The target was a DUF86 domain-containing protein from Nitrobacteraceae.

Target sequence: MRSDVSTVALSDIQHHIELAIAFSRGLTETEFKNDLRTVYAVTRCLEIISEASRRVSDDIKNRHSSIPWKQIAGSGNVYRHDYEDVAAQMIWETVHRALPALKAMVAEELARRDEQRPQ

Starting minibinder sequence: MKESEAKDIVKRFAKLLKAKDYKSFHKLVAEAQKIIDSYPPDDRNAQILQDIINLLMFWVIMEENQ

The two are predicted to dock like this:
Amino acid sequence: MRSDVSTVALSDIQHHIELAIAFSRGLTETEFKNDLRTVYAVTRCLEIISEASRRVSDDIKNRHSSIPWKQIAGSGNVYRHDYEDVAAQMIWETVHRALPALKAMVAEELARRDEQRPQ
Amino acid sequence: MKESEAKDIVKRFAKLLKAKDYKSFHKLVAEAQKIIDSYPPDDRNAQILQDIINLLMFWVIMEENQ
């Protein structure tokens, strides 16, 4: 894969982590679970993050082998209206417990790629 | 797989994660995986449950490695 593909994928992940956090900011868990519009928006962010993670190159994934890349890639269709009340709790926990660490790794890789750019 | 069966398993996960009982979480993952594997690979609710488990393992693994 060309290096531009991974840079775009990492940027997509970063942007959508930031949106997911912003959309949930200022809400309690109970408020989030009862705010269906916000639940859908955050769910879509998680789907985009999952899909983009599949486009990240193997060399990047190998540098960050503590990140569960297989599980991230496999999580893409979490939102189901039929599971809404239980899934919303799971989505809330993901945003608050997992996305900050993933954001930190993505920021590190984007900075590394910027340093390596010619000129 | 019935939707009610999948939702019950998800509720069991939610309880364990709220309690931070990651030992029981991993046991439930193994139990749920056996159930999922008993269905055809294209079973809708089994696929949804697998996707949910992958998401939960994502953040549990991240937290356990701290």

All structures and binding outcomes described here were predicted computationally; none was measured in an experiment.

## Variant 1: N54D

N54D, in the binder's third helix, was predicted to be tolerated, with no clear gain or loss. The asparagine had rested against target G74 and S75 and hydrogen-bonded to the G74 backbone. Aspartate gave up that bond and lay against target Q71 and G74, which suggested the bond was dispensable. The starting design remained the baseline.

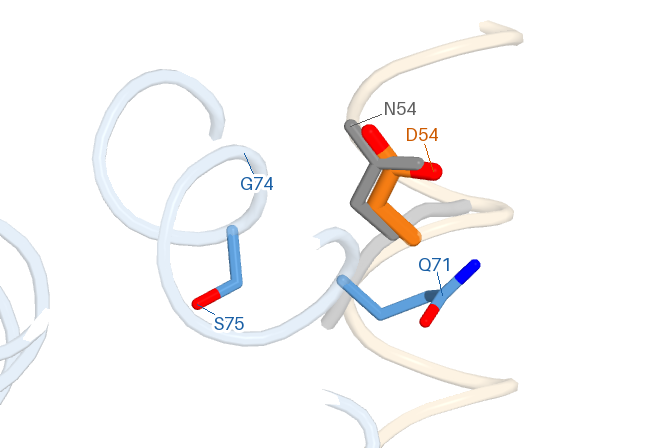
N54D beside target Q71, G74 and S75, with the old side chain in gray, the new one in orange and target residues in blue. Each close-up shows one of several predicted models, with close polar atoms joined by dashes; the description keeps to bonds found in a majority of the models.

## Variant 2: K11V

Computed binding held level with K11V, in the first helix. Neither lysine nor valine made a lasting contact with the target, probably explaining the indifference, and the mutation was not kept.

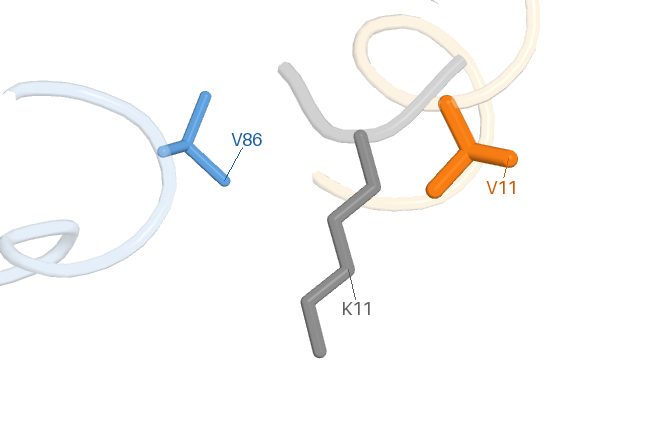
K11V, shown with target V86.

## Variant 3: I48W, D51K, L55F

Together, I48W, D51K and L55F were predicted to be tolerated, and the baseline stood. Binder W48 kept the contact with target Y83, reached R80 and hydrogen-bonded to the V78 backbone. Position 51 shifted from target N77 to S75. Binder F55 retained leucine's partners, target S75, V78 and T94, and added L46, M90 and I91. There appeared to be room for larger hydrophobic groups, though filling it brought no net benefit.

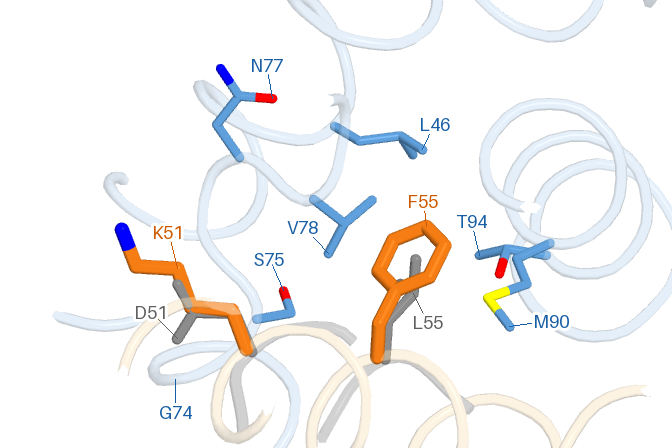
L55F and D51K among target L46, G74, S75, N77, V78, M90 and T94.

## Variant 4: A6R, N54D, F58W

Combining A6R, N54D and F58W left computed binding about where it was, so the set was not adopted. Binder F58 had contacted target I72, T94 and A98, and the larger tryptophan also reached P68, L99 and L102. Meanwhile, binder D54 lost the bond to target G74, R6 only grazed target D82 and Y83, and several other contacts with Y83 disappeared. Gains and losses may have cancelled.

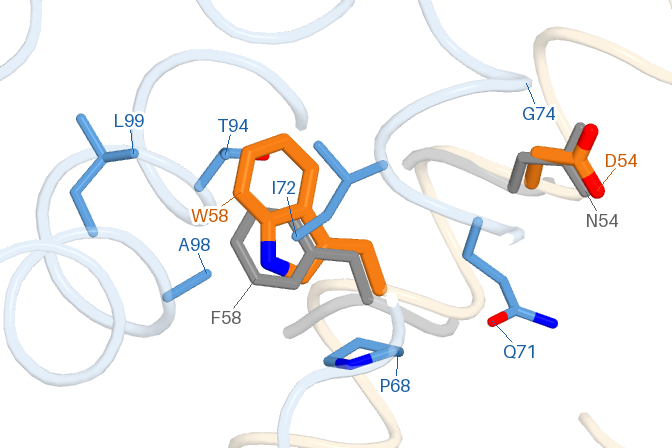
F58W and N54D with target P68, Q71, I72, G74, T94, A98 and L99.

## Variant 5: D51R, F58W, N65Q

With D51R, F58W and N65Q, computed binding went up sharply, and this variant became the baseline. Binder W58 again spread across the largely hydrophobic patch of target P68, I72, T94, A98, L99 and L102. Where binder D51 had simply touched target N77, arginine hydrogen-bonded to its backbone and leaned on S75. Binder N65 had scarcely reached target S66, whereas glutamine, one methylene longer, lay against it and bonded to its backbone.

More buried surface and new backbone hydrogen bonds plausibly worked together. No mutation could be credited alone, especially as F58W had brought no net gain with different partners in variant 4.

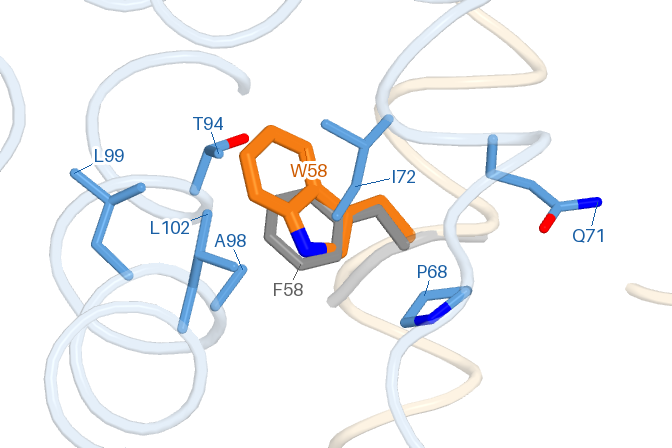
F58W amid target P68, Q71, I72, T94, A98, L99 and L102.

## Variant 6: A6L, K7Y, N54S

A6L, K7Y and N54S were predicted to be neutral as a group and were not carried forward. Binder positions 6 and 7 still touched target Y83, although tyrosine lost lysine's hydrogen bond to the target D82 backbone. Binder S54 stayed against target Q71, G74 and S75 without bonding to G74. New polar links from binder E3 and N45 to target R80 may have offset these losses.

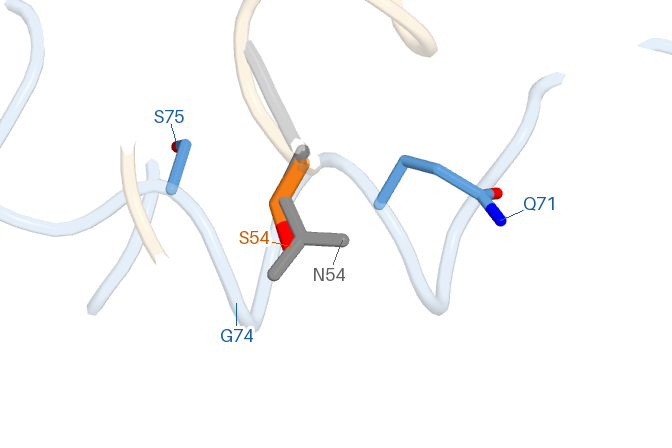
N54S next to target Q71, G74 and S75.

## Variant 7: R44W

R44W made no appreciable difference to computed binding, leaving the baseline in place. Binder R44 had sat near target R80, another positive charge, and tryptophan replaced that pairing with direct packing. The apparent repulsion had probably cost little, as is common for flexible surface side chains.

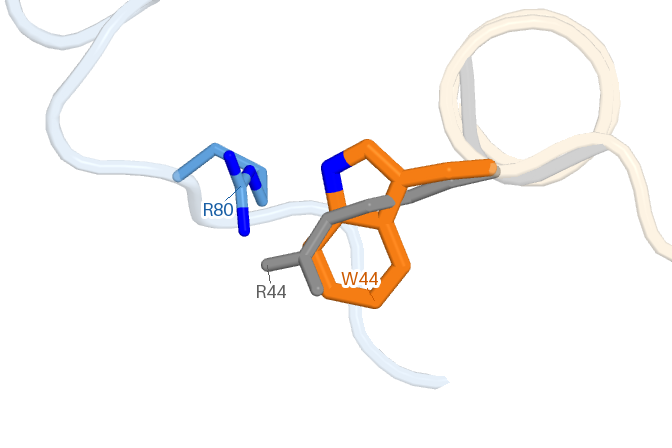
R44W alongside target R80.

## Variant 8: I52M, L55K, E63Q

The combination of I52M, L55K and E63Q was predicted to be damaging and was dropped. Binder M52 added target Y83 to its contacts with V78 and M90. Binder K55 hydrogen-bonded to the target G76 backbone, but lost M90 and brought a charge beside nonpolar V78. Binder Q63 traded a salt bridge with target R97 for a backbone hydrogen bond. Either partial burial of the lysine or loss of the ion pair could have been responsible.

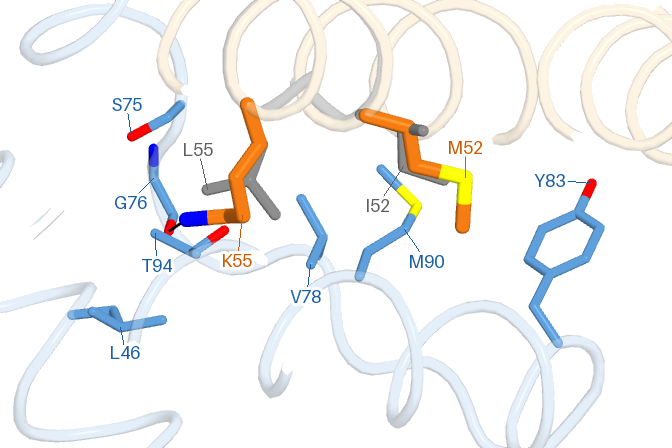
L55K and I52M with target L46, S75, G76, V78, Y83, M90 and T94.

## Variant 9: K7I, I52A, L55R

K7I, I52A and L55R sent computed binding down, and the baseline was retained. Binder I7 lost the bond to target D82, and the small A52 only brushed target V78, Y83 and M90. Binder R55 hydrogen-bonded to target S75 and the G76 backbone but lost M90. As with lysine, new polar bonds may not have repaid the cost of putting a charge in leucine's place, although the thinner packing at position 52 was also a candidate.

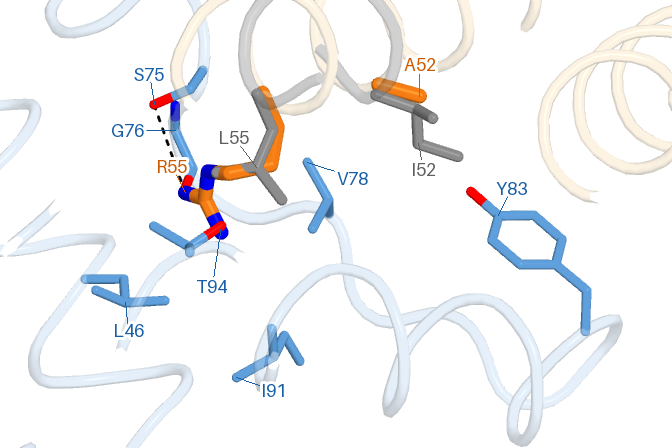
L55R and I52A with target L46, S75, G76, V78, Y83, I91 and T94.

## Variant 10: R51I, L55I, I61E

The variant carrying R51I, L55I and I61E was predicted to be severely damaging and was discarded. Binder I51 could not make arginine's bond to the target N77 backbone. Binder I55, branched closer to the main chain than leucine, kept target S75 and V78 but lost M90 and T94. Binder E61 gained a hydrogen bond to target Q71 while placing a carboxylate against nonpolar P68. Each change offered a plausible penalty, and their shares could not be separated.

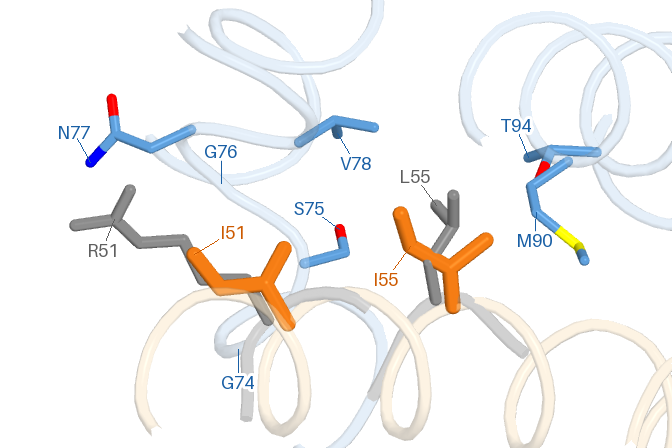
R51I and L55I near target G74, S75, G76, N77, V78, M90 and T94.

## Variant 11: E3N

E3N was predicted to be tolerated but offered no advantage, so the baseline kept its glutamate. The mutation removed a negative charge near target D82, leaving an asparagine that only skimmed target R80, D82 and Y83. Any relief may have been balanced by the contacts that binder A6 and N45 lost with target Y83.

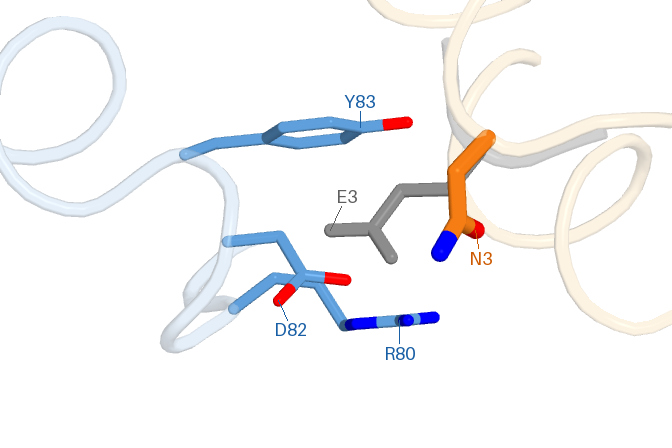
E3N beside target R80, D82 and Y83.

## Variant 12: K7N, N54T, L56F

After K7N, N54T and L56F, computed binding went down steeply, and none was kept. Binder N7 lost its hold on target D82, and binder T54 lost both target S75 and the bond to G74. Binder F56 touched target M90 just as leucine had, while binder V10 parted from target V86.

Variant 6 had shed the same hydrogen bonds at positions 7 and 54 without predicted harm, so those were unlikely to be the whole cause. Threonine's poorer fit in helices or phenylalanine's bulk might have disturbed the interface.

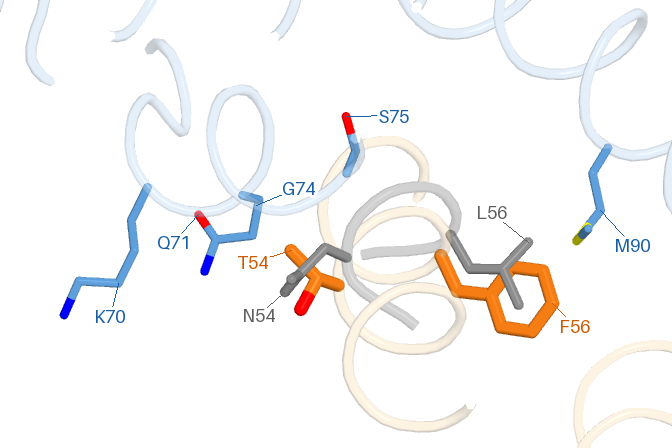
N54T and L56F with target K70, Q71, G74, S75 and M90.

## Variant 13: Y22Q

Y22Q, in the second helix, was predicted to be damaging, and the tyrosine stayed. Neither residue consistently touched the target, so the contacts did not explain the result. Tyrosine may have supported the binder's own fold.

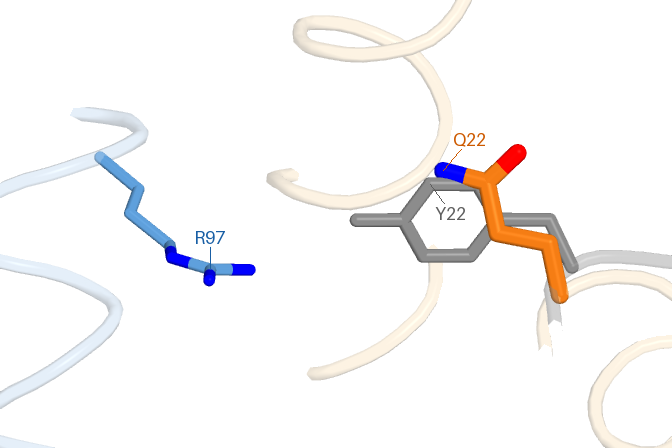
Y22Q, shown with target R97.

## Variant 14: W59R

W59R was predicted to be advantageous and joined the baseline. Tryptophan had lain against target E93, T94, R97 and A98, whereas arginine kept only E93 and R97 and sat close to the latter's positive charge. These contacts did not readily account for the gain. A flexible, charged side chain may have suited this polar edge better than a large ring, perhaps through attraction to target E93, although no salt bridge to it appeared in this variant.

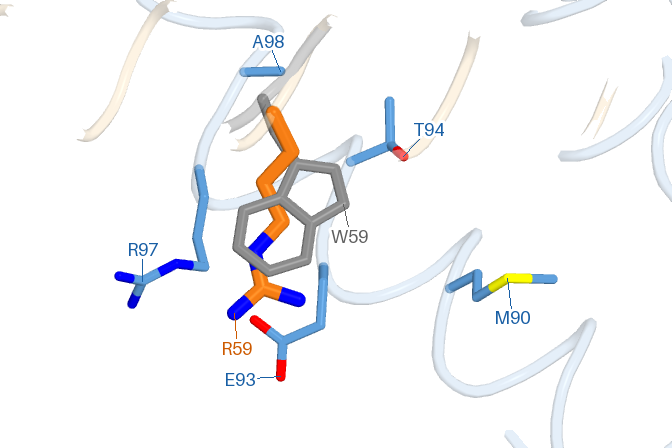
W59R near target M90, E93, T94, R97 and A98.

## Variant 15: W58Y

W58Y alone drove computed binding far down and was not retained. Tyrosine kept target P68, I72 and A98 and added a hydrogen bond to the A98 backbone, but lost T94, L99 and L102. With no other mutation involved, this was the clearest evidence that position 58 mattered. The patch seemed to reward tryptophan's broad nonpolar face much more than a hydroxyl's bond.

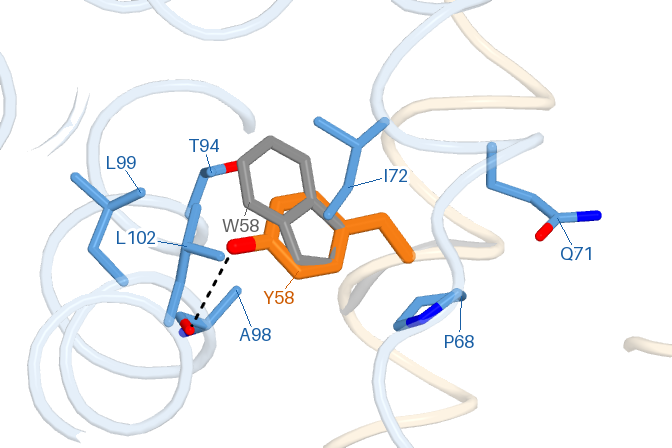
W58Y amid target P68, Q71, I72, T94, A98, L99 and L102.

## Variant 16: A6L, I52F, W58G

A6L, I52F and W58G together were predicted to be highly damaging, and the baseline was unchanged. Binder L6 gained firmer contact with target Y83, while binder F52 lost that residue but kept V78 and M90. Glycine at position 58 vacated the hydrophobic patch, making only glancing contact with target P68 and Q71. Given variant 15 and glycine's tendency to destabilize helices, W58G was the likeliest cause, though it was not isolated.

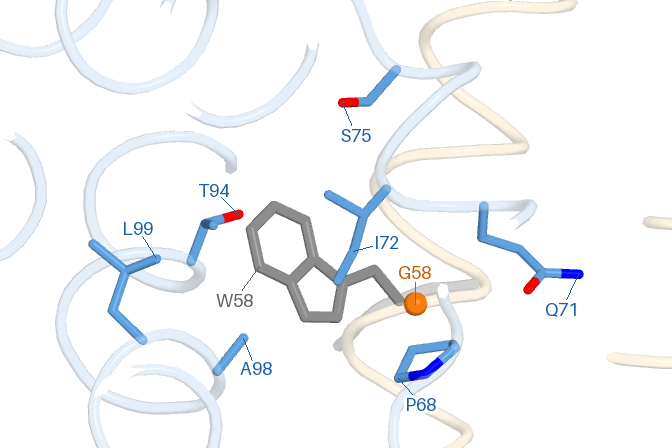
W58G with target P68, Q71, I72, S75, T94, A98 and L99.

## Variant 17: Q65R

With Q65R, computed binding went down, so glutamine remained. Arginine preserved the packing and backbone hydrogen bond with target S66 and added a bond to the target S65 backbone. The contacts therefore gave no reason for the decline; restraining a longer, charged side chain may have carried a cost.

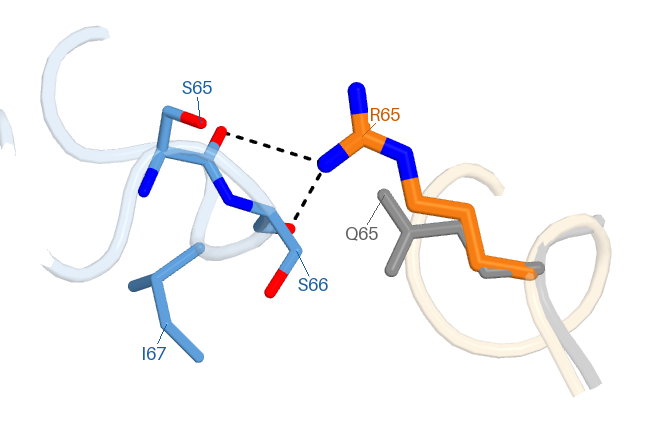
Q65R beside target S65, S66 and I67.

## Variant 18: K7N, R59K, Q65N

The mutations K7N, R59K and Q65N were predicted to be damaging in combination and were set aside. Binder N7 again lost target D82, and the shorter N65 kept its bond to the target S66 backbone but lost the packing. Binder K59 retained target E93 and R97, while binder E63 came near the similarly negative target E93. Several small penalties may have added up.

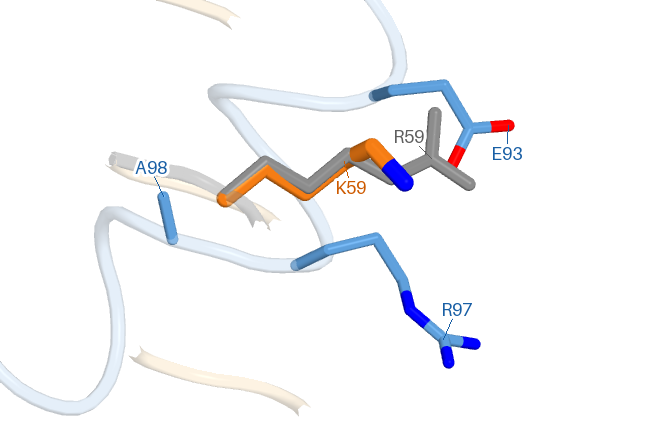
R59K next to target E93, R97 and A98.

## The resulting design

The best design overall was variant 14, which carried D51R, F58W, W59R and Q65 from the N65Q mutation. Its predicted binding was far better than that of the starting design, and its interface was modelled with confidence.

Final sequence: MKESEAKDIVKRFAKLLKAKDYKSFHKLVAEAQKIIDSYPPDDRNAQILQRIINLLMWRVIMEEQQ

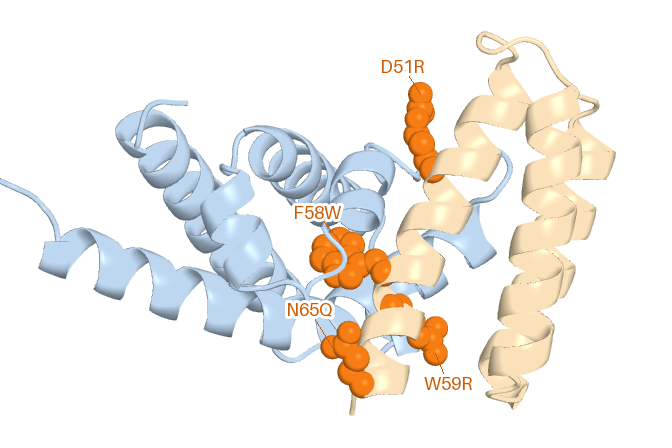
The final complex, with the target in pale blue, the binder in pale orange and the side chains that differ from the start as orange spheres.

## What the predictions favored

The binder's third helix carried most of the interface. The predictions most clearly favored tryptophan at position 58, covering target P68, I72, T94, A98, L99 and L102. Binder I52, L55 and L56 formed another nonpolar cluster around target V78 and M90, with phenylalanine also tolerated at 55 in one combination.

Around this core, the predictions favored long polar side chains: arginine at 59 beside target E93 and R97, glutamine at 65 against the target S66 backbone, and arginine at 51 reaching the target N77 backbone, though R51 was never tested alone. Binder positions 3, 11, 44 and 54 each accepted a single substitution with little computed effect.

The predictions argued against tyrosine at 58, arginine at 65 and glutamine in place of binder Y22, despite its lack of steady target contact. Less certainly, because the mutations came in groups, they disfavored glycine at 58, a positive charge or isoleucine at 55, alanine at 52, isoleucine at 51, glutamate at 61, and the set of K7N, N54T and L56F. Extra hydrogen bonds did not rescue computed binding in variants that lost hydrophobic coverage at 55 or 58.